# A helical minibinder against a flavodoxin domain

Target, a flavodoxin domain-containing protein from Spirochaetota: MNGIVLYGSFHGTTEYFAQLISNSLGLQCENVHNFNIQDIDLYDFFIIGSAIQKFKFHPAVNNFFNNNADALKNKKIFLFISCYNPLILNDIFSQLNSEIQTSIKISMVLGGKINWKKLGFVEKLLVYGISLIHKVKLKNFDSINLKRVDKFIDKIKKNL

Starting binder, 63 residues: NPNAGLSPGERQQKALKEFIDKMQDIQDEALEAGATPKEAKAIQEKYADPEMTKIANARDEAQ

Here is the predicted structure of the unmutated complex.
Amino acid sequence: MNGIVLYGSFHGTTEYFAQLISNSLGLQCENVHNFNIQDIDLYDFFIIGSAIQKFKFHPAVNNFFNNNADALKNKKIFLFISCYNPLILNDIFSQLNSEIQTSIKISMVLGGKINWKKLGFVEKLLVYGISLIHKVKLKNFDSINLKRVDKFIDKIKKNL
Amino acid sequence: NPNAGLSPGERQQKALKEFIDKMQDIQDEALEAGATPKEAKAIQEKYADPEMTKIANARDEAQ
Repeated sequence: MNGIVLYGSFHGTTEYFAQLISNSLGLQCENVHNFNIQDIDLYDFFIIGSAIQKFKFHPAVNNFFNNNADALKNKKIFLFISCYNPLILNDIFSQLNSEIQTSIKISMVLGGKINWKKLGFVEKLLVYGISLIHKVKLKNFDSINLKRVDKFIDKIKKNL
Repeated sequence: NPNAGLSPGERQQKALKEFIDKMQDIQDEALEAGATPKEAKAIQEKYADPEMTKIANARDEAQ
């Protein structure tokens, strides 16, 4: 059974996840923009990673799904999302046509970089029990948990 | 005390990471039990305050 890891990344986080996954599984890894669509039938399954901007797939990932829907409906798809907010999964998944949704066997949000200035009210309130936010110069931090990457790899293996 | 010796900023980051981890666990468990992403989100929203959830879903401020 032949597979490939394809990713769309703005800042390197999705690419980092894609490289960890491809190295662990012994698969080829490509930026989805560089993937030759004539090669799509060489693969039985696709591991597809996307960064998120403005509640949307990375443009290259979106184009890949839209332009290849007929071919992909017969493939196994394993989707990962690099975003700090796990609630994004429903918003993203609902953007896919129904045949692609059916072909996705596993979907996981693996975490991502957090811009403290863009955090919602909910996230800020939950950390508010720690003292005065405005007295701390917070840098962006990430919600990346490598155990989640391992969990995703294990789920892929169980579904091949 | 797991917060002993942490600065105010470190406490904030730890609490946020724990909240995100819990939200991710809820999602994973729901999907493994056969829930759709929409159903998993509904379970996550029950864990989080509804008003907080509305703010967290603000379009341009989530990214």

The binder's first two helices lay against the target's Pro86–Phe93 stretch, with helix 1 also reaching target Ile130, Phe141 and a basic patch of Arg148, Lys151 and Lys155. Edits always refer to the binder. Every structure and outcome here is a model's prediction, not an experimental result.

## Around the target's Pro86 loop

Step 1. On a quick pass, Q27F with E32P seemed to hurt predicted binding, and the model could not place the variant reliably. Binder Gln27 had hydrogen-bonded to the target's Pro86 backbone, and Glu32 had paired with target Lys155. Neither new side chain can make those bonds, and proline may also have disturbed helix 1.

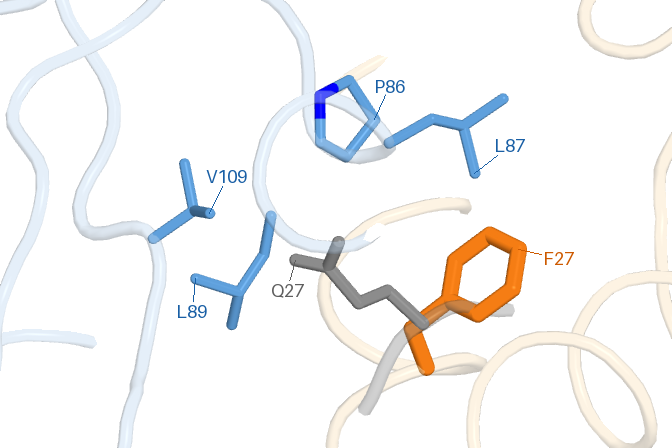
Q27F near target Pro86, Leu87 and Leu89, with the old side chain gray, the new one orange and target residues blue. Throughout, dashed lines are the polar contacts of just the one model drawn; the text goes by what most predictions agree on, which may be fewer bonds.

Step 2. Through A62E, predicted affinity held about steady. The pose shifted, but neither alanine nor glutamate kept a contact with the target from this spot in helix 3. The starting design remained the current lead.

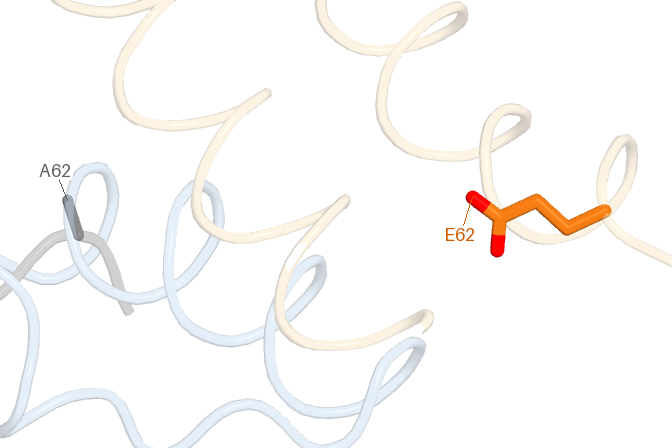
A62E, with the old binder laid onto the new pose and no target residue close enough to draw.

Step 3. The takeaway for Q12V with Q44F was that predicted binding deteriorated. Binder Gln12 had rested on target Val127 and Ile130, and Gln44 on target Leu87. Greasier replacements might seem suited to such neighbors, but no dependable complex emerged to show what they did.

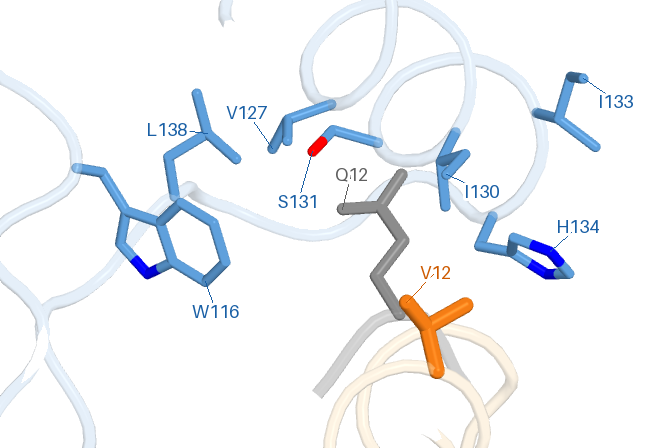
Q12V near target Val127, Ile130 and His134.

Step 4. A quick look at K17N, M23A and E32D suggested weaker predicted binding, with an uncertain placement. Binder Lys17 had only grazed the target, whereas Met23 had leaned on target Leu87 and Glu32 had reached target Lys155. All three edits shortened a side chain, so lost reach may have mattered.

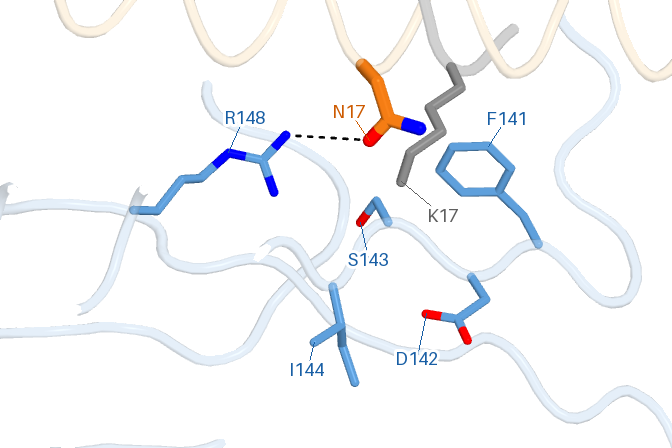
K17N near target Asp142, Ser143 and Ile144.

Step 5. With M23L and K41I, predicted affinity fell, and the binding mode was unresolved. Leucine kept the hydrophobic character that had suited target Leu87, but isoleucine could not replace binder Lys41's salt bridge to target Asp91. That lost charge was a plausible, unproven cause.

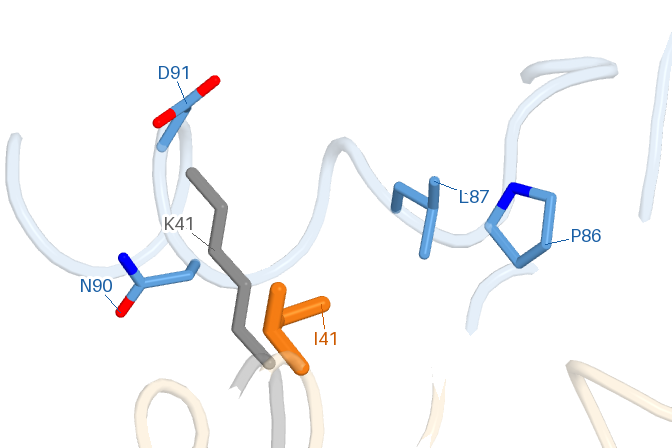
K41I near target Asn90 and Asp91.

## The middle of helix 1

Step 6. For Q24Y, the takeaway was a large improvement in predicted binding. Binder Gln24 had touched only target Pro86 and Arg148. Tyrosine kept both, added target Val109, Gly111 and Ser143, and hydrogen-bonded to Ser143 and the backbone of Cys83 and Tyr84. Its ring probably filled space that glutamine had left open, while its hydroxyl suited the polar groups there. The pose shifted, and this variant became the current lead.

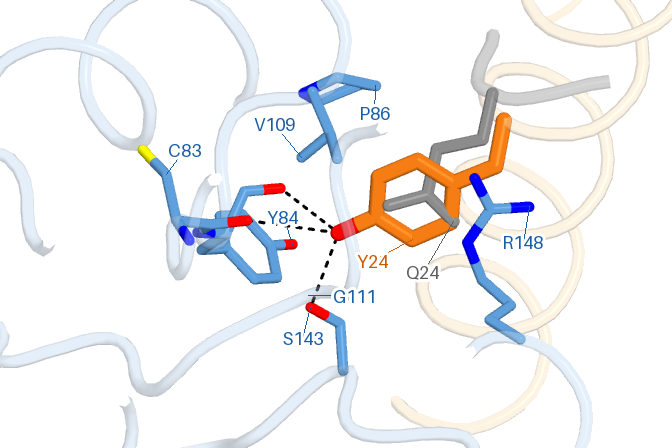
Q24Y among target Cys83, Tyr84, Pro86, Val109, Ser143 and Arg148.

Step 7. At a glance, L16A, D49Q and A56K seemed to hurt predicted binding. Binder Ala16 met target Ile130 and Phe141, where leucine had lacked a lasting contact in this pose. Position 49 stayed clear of the target, position 56 lost a faint touch on target Ile133, and binder Tyr24 left target Gly111. These small changes did not clearly explain the decline.

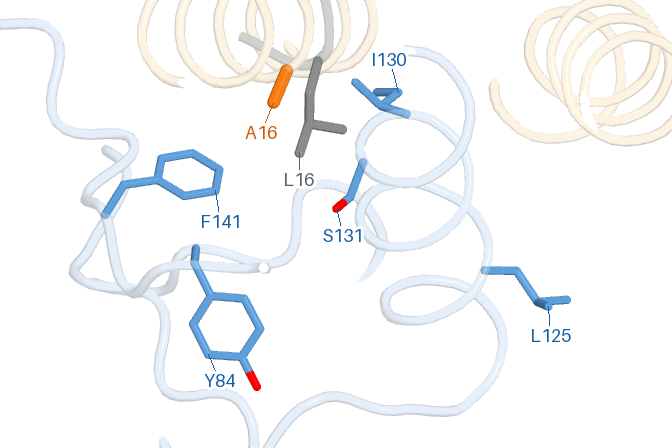
L16A near target Ile130 and Phe141.

Step 8. Through D28E alone, predicted affinity fell sharply, and the model no longer settled on a complex. Binder Asp28 had formed a salt bridge with target Arg148. Glutamate carries the same charge one carbon farther out, so this position appeared to depend on geometry as well as charge.

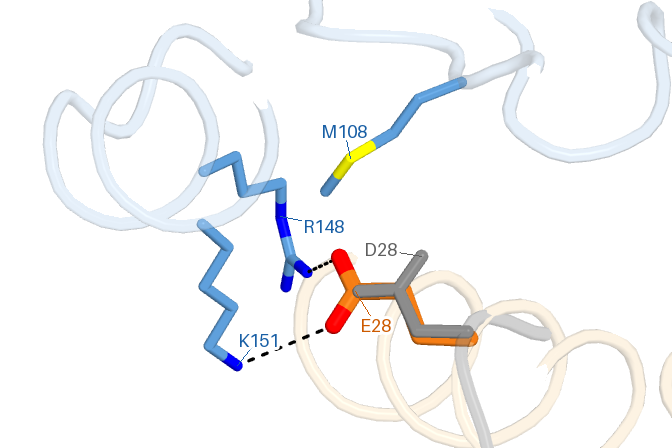
D28E near target Arg148 and Lys151.

## Helices 2 and 3

Step 9. The takeaway for Q44M with I55V was that predicted binding improved greatly. Binder Met44 traded glutamine's hydrogen bond to the target's Pro86 backbone for nonpolar contact with Pro86, and still touched Leu87. Binder position 55 moved from target Ile130 to His134.

The pose shifted too. Binder Gly9 gained a backbone-to-backbone hydrogen bond with target Lys137, and Glu10 a salt bridge to it, while Met23 left target Pro86 and Leu87. Neither edit could be credited alone, and both entered the current lead.

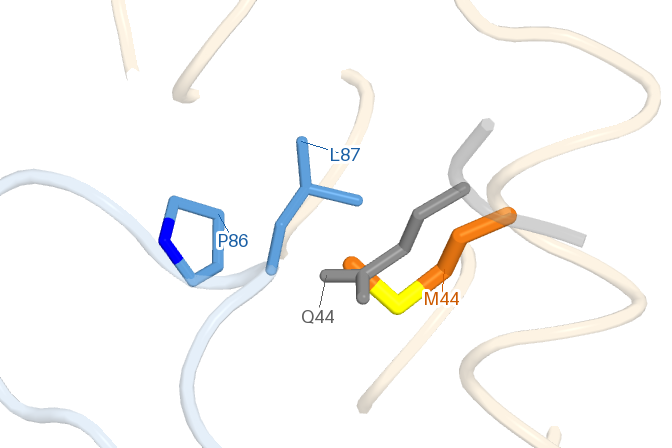
Q44M beside target Pro86 and Leu87.

Step 10. On first inspection, L31I with D60E seemed to hurt predicted binding badly, leaving no trustworthy pose. Binder Leu31 had only skimmed target Leu89 and Ser107, but Asp60 had hydrogen-bonded to the backbone of target Lys54 and Phe55. A longer acid may have overshot that backbone, although isoleucine's branching could also have strained helix 1.

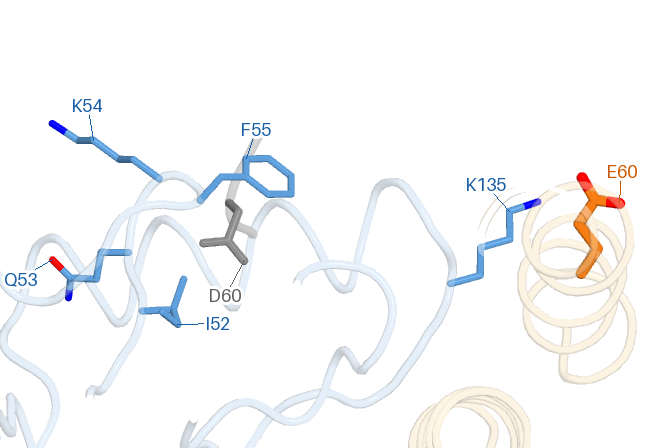
D60E near target Lys54 and Phe55, with the variant laid onto the earlier design's pose.

Step 11. With K54S, predicted affinity stayed about level. Lysine and serine at this binder position both merely brushed target His134, so neither length nor charge seemed important. The current lead was unchanged.

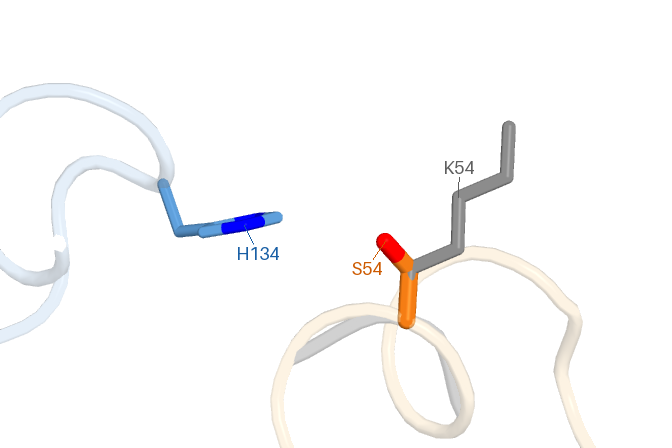
K54S near target His134.

Step 12. For A62V, the upshot was a steep deterioration in predicted binding. Binder Ala62, out of contact in step 2, now sat against target Leu126 and Ile130. Valine met target Ile114, Leu126 and Val127 instead, while binder Ala56 lost its backbone hydrogen bond to target Asn85, and binder Phe19 and Thr53 left target Leu87. Once this position faced the target, extra bulk apparently displaced helix 3.

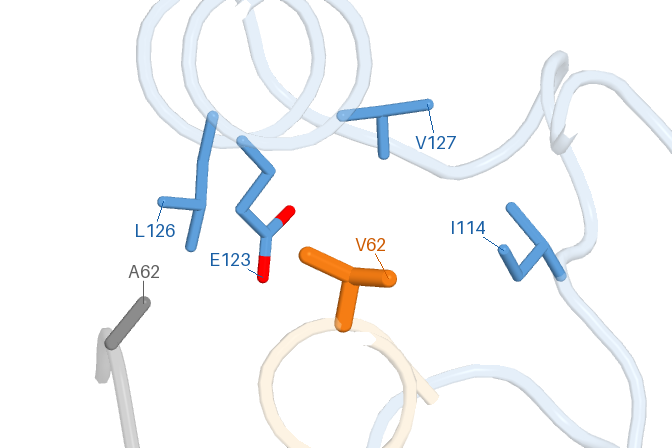
A62V near target Ile114, Leu126 and Val127, with the old binder laid onto the new pose.

## Helix 1 and the start of helix 2

Step 13. A quick pass on Q12R showed much weaker predicted binding. Binder Gln12 had lain against target Lys135 and Val136. Arginine hydrogen-bonded to the Lys135 backbone but left Val136, and binder Gly9 and Glu10 lost their bonds to target Lys137. A long positive side chain probably fitted poorly beside these lysines.

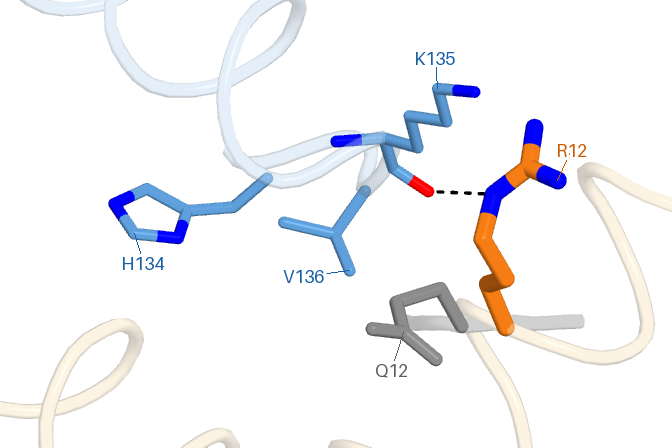
Q12R beside target His134, Lys135 and Val136.

Step 14. Through Y24G, P37L and E61M, predicted affinity fell. Binder Gly24 made a backbone hydrogen bond to target Arg148 but gave up tyrosine's contacts with target Pro86 and Val109, and its bonds to Cys83 and Gly111. Binder Leu37 kept proline's partners, target Leu89, Asn90 and Phe93, while position 61 exchanged target Phe55 for a backbone bond to His11. Emptying position 24 was the likeliest cost, though it was not isolated.

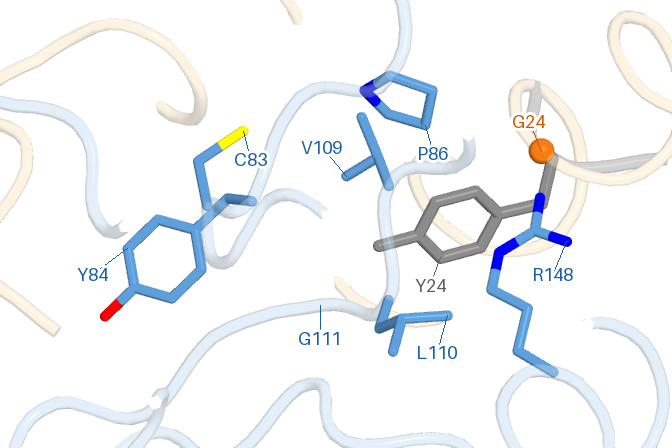
Y24G among target Cys83, Pro86, Val109, Gly111 and Arg148.

Step 15. The takeaway for Q12R with P37V was that predicted binding deteriorated markedly. Binder Val37 touched the same target residues as proline, while Gly9 and Glu10 again lost hold of target Lys137. Arginine had done that alone in step 13, making it the probable cause.

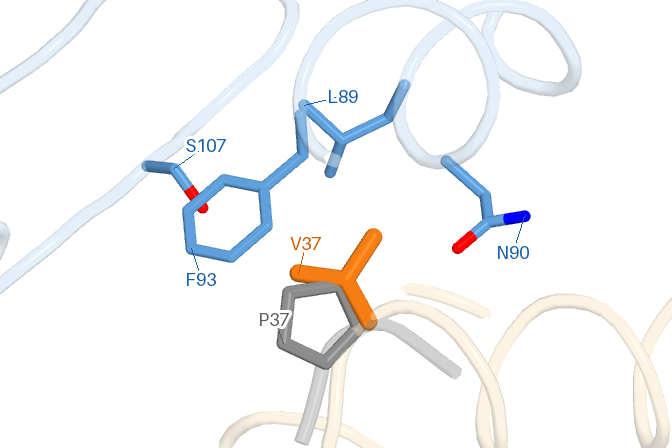
P37V beside target Leu89, Asn90 and Phe93.

Step 16. In brief, Y24A, Q27I and E61V seemed very costly to predicted binding, and the binder's placement became doubtful. Alanine removed the ring lying against target Pro86 and Val109, isoleucine could not make Gln27's bond to the target backbone, and valine replaced a glutamate that had touched target Phe55. Their separate effects were unknown.

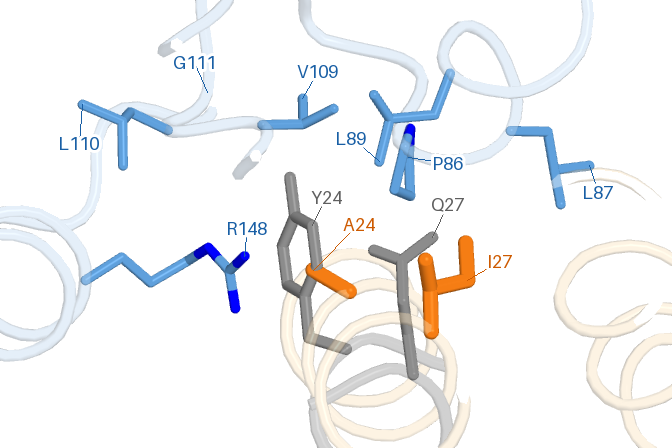
Y24A and Q27I near target Pro86, Leu89, Val109 and Arg148.

Step 17. With Q13K and P37L, predicted affinity dropped. Binder Lys13 touched target Trp116 and Phe141 but lacked glutamine's hydrogen bond to the target's Lys137 backbone. The pose shifted, and binder Gly9 and Glu10 also let go of Lys137. Since binder Leu37 kept proline's partners, positive charge near the target's lysines was the stronger suspect.

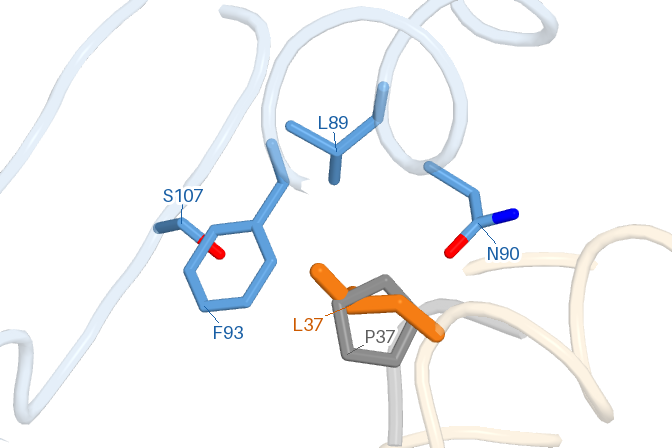
P37L beside target Leu89, Asn90 and Phe93.

Step 18. For G9R, Q27H and P37E, the takeaway was far poorer predicted binding, with no credible complex. Arginine replaced the glycine bonded to target Lys137, histidine altered the side chain bonded to target Pro86's backbone, and glutamate put charge where proline had met target Leu89 and Phe93. Any of these could have contributed.

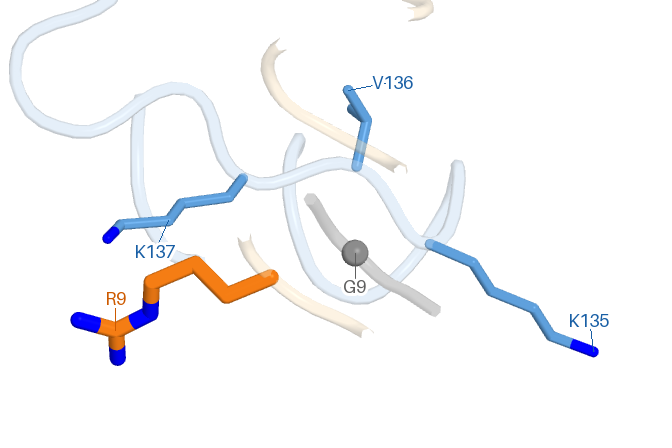
G9R near target Lys135, Val136 and Lys137, with the variant laid onto the earlier design's pose.

Step 19. On a quick pass, Y24L, P37L and V55I seemed to help predicted binding. Binder Leu24 lost tyrosine's hydrogen bonds but still touched target Pro86, Val109 and Arg148, suggesting that filling this space mattered more than the hydroxyl. Binder Leu37 kept the same partners, and the restored Ile55 reached target Val136 as well as His134. Binder Phe19 and Met23 gained contact with target Pro86, while Met44 left it and Gln27 lost its bond there. No edit was isolated, and all three entered the current lead.

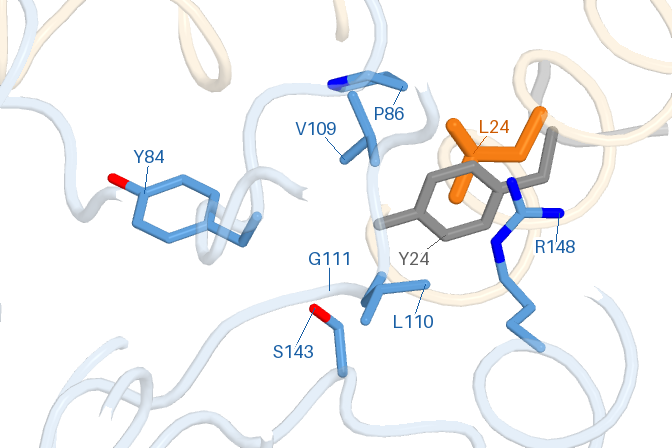
Y24L among target Pro86, Val109 and Arg148.

## The whole interface

The best design overall came from step 19 and carried Q24L, P37L and Q44M relative to the start. Its predicted binding was far better than the starting design's, and its interface was modelled with confidence.

Final binder: NPNAGLSPGERQQKALKEFIDKMLDIQDEALEAGATLKEAKAIMEKYADPEMTKIANARDEAQ

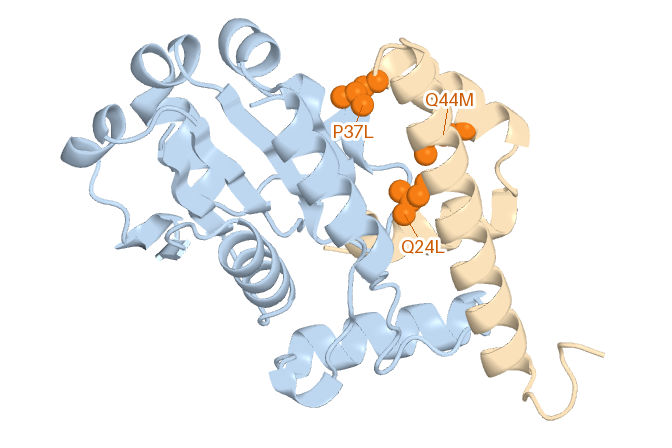
The final complex, with the target pale blue, the binder pale orange and side chains that differ from the start as orange spheres.

The predictions favored a hydrophobic center around target Pro86 and Leu87. Binder position 24 did best with a substantial side chain, leucine or tyrosine, against target Pro86, Val109 and Arg148. Binder Phe19, Ile20, Met23 and Met44 completed that center. Nonpolar Leu37 met target Leu89 and Phe93, and Ile55 met target His134 and Val136, though neither was shown to help alone.

Around this center, the favored designs kept polar anchors: binder Gly9, Glu10 and Gln13 at target Lys137, Asp28 and Glu32 at the basic patch, Lys41 at target Asp91, and Asp60 at the backbone of target Lys54 and Phe55.

The predictions argued most directly against arginine at binder position 12, glutamate at 28, and valine at 62 once it faced the target. Combined edits also cautioned against positive charge at 9 or 13, a tiny residue at 24, a longer acid at 60, and replacing Gln27.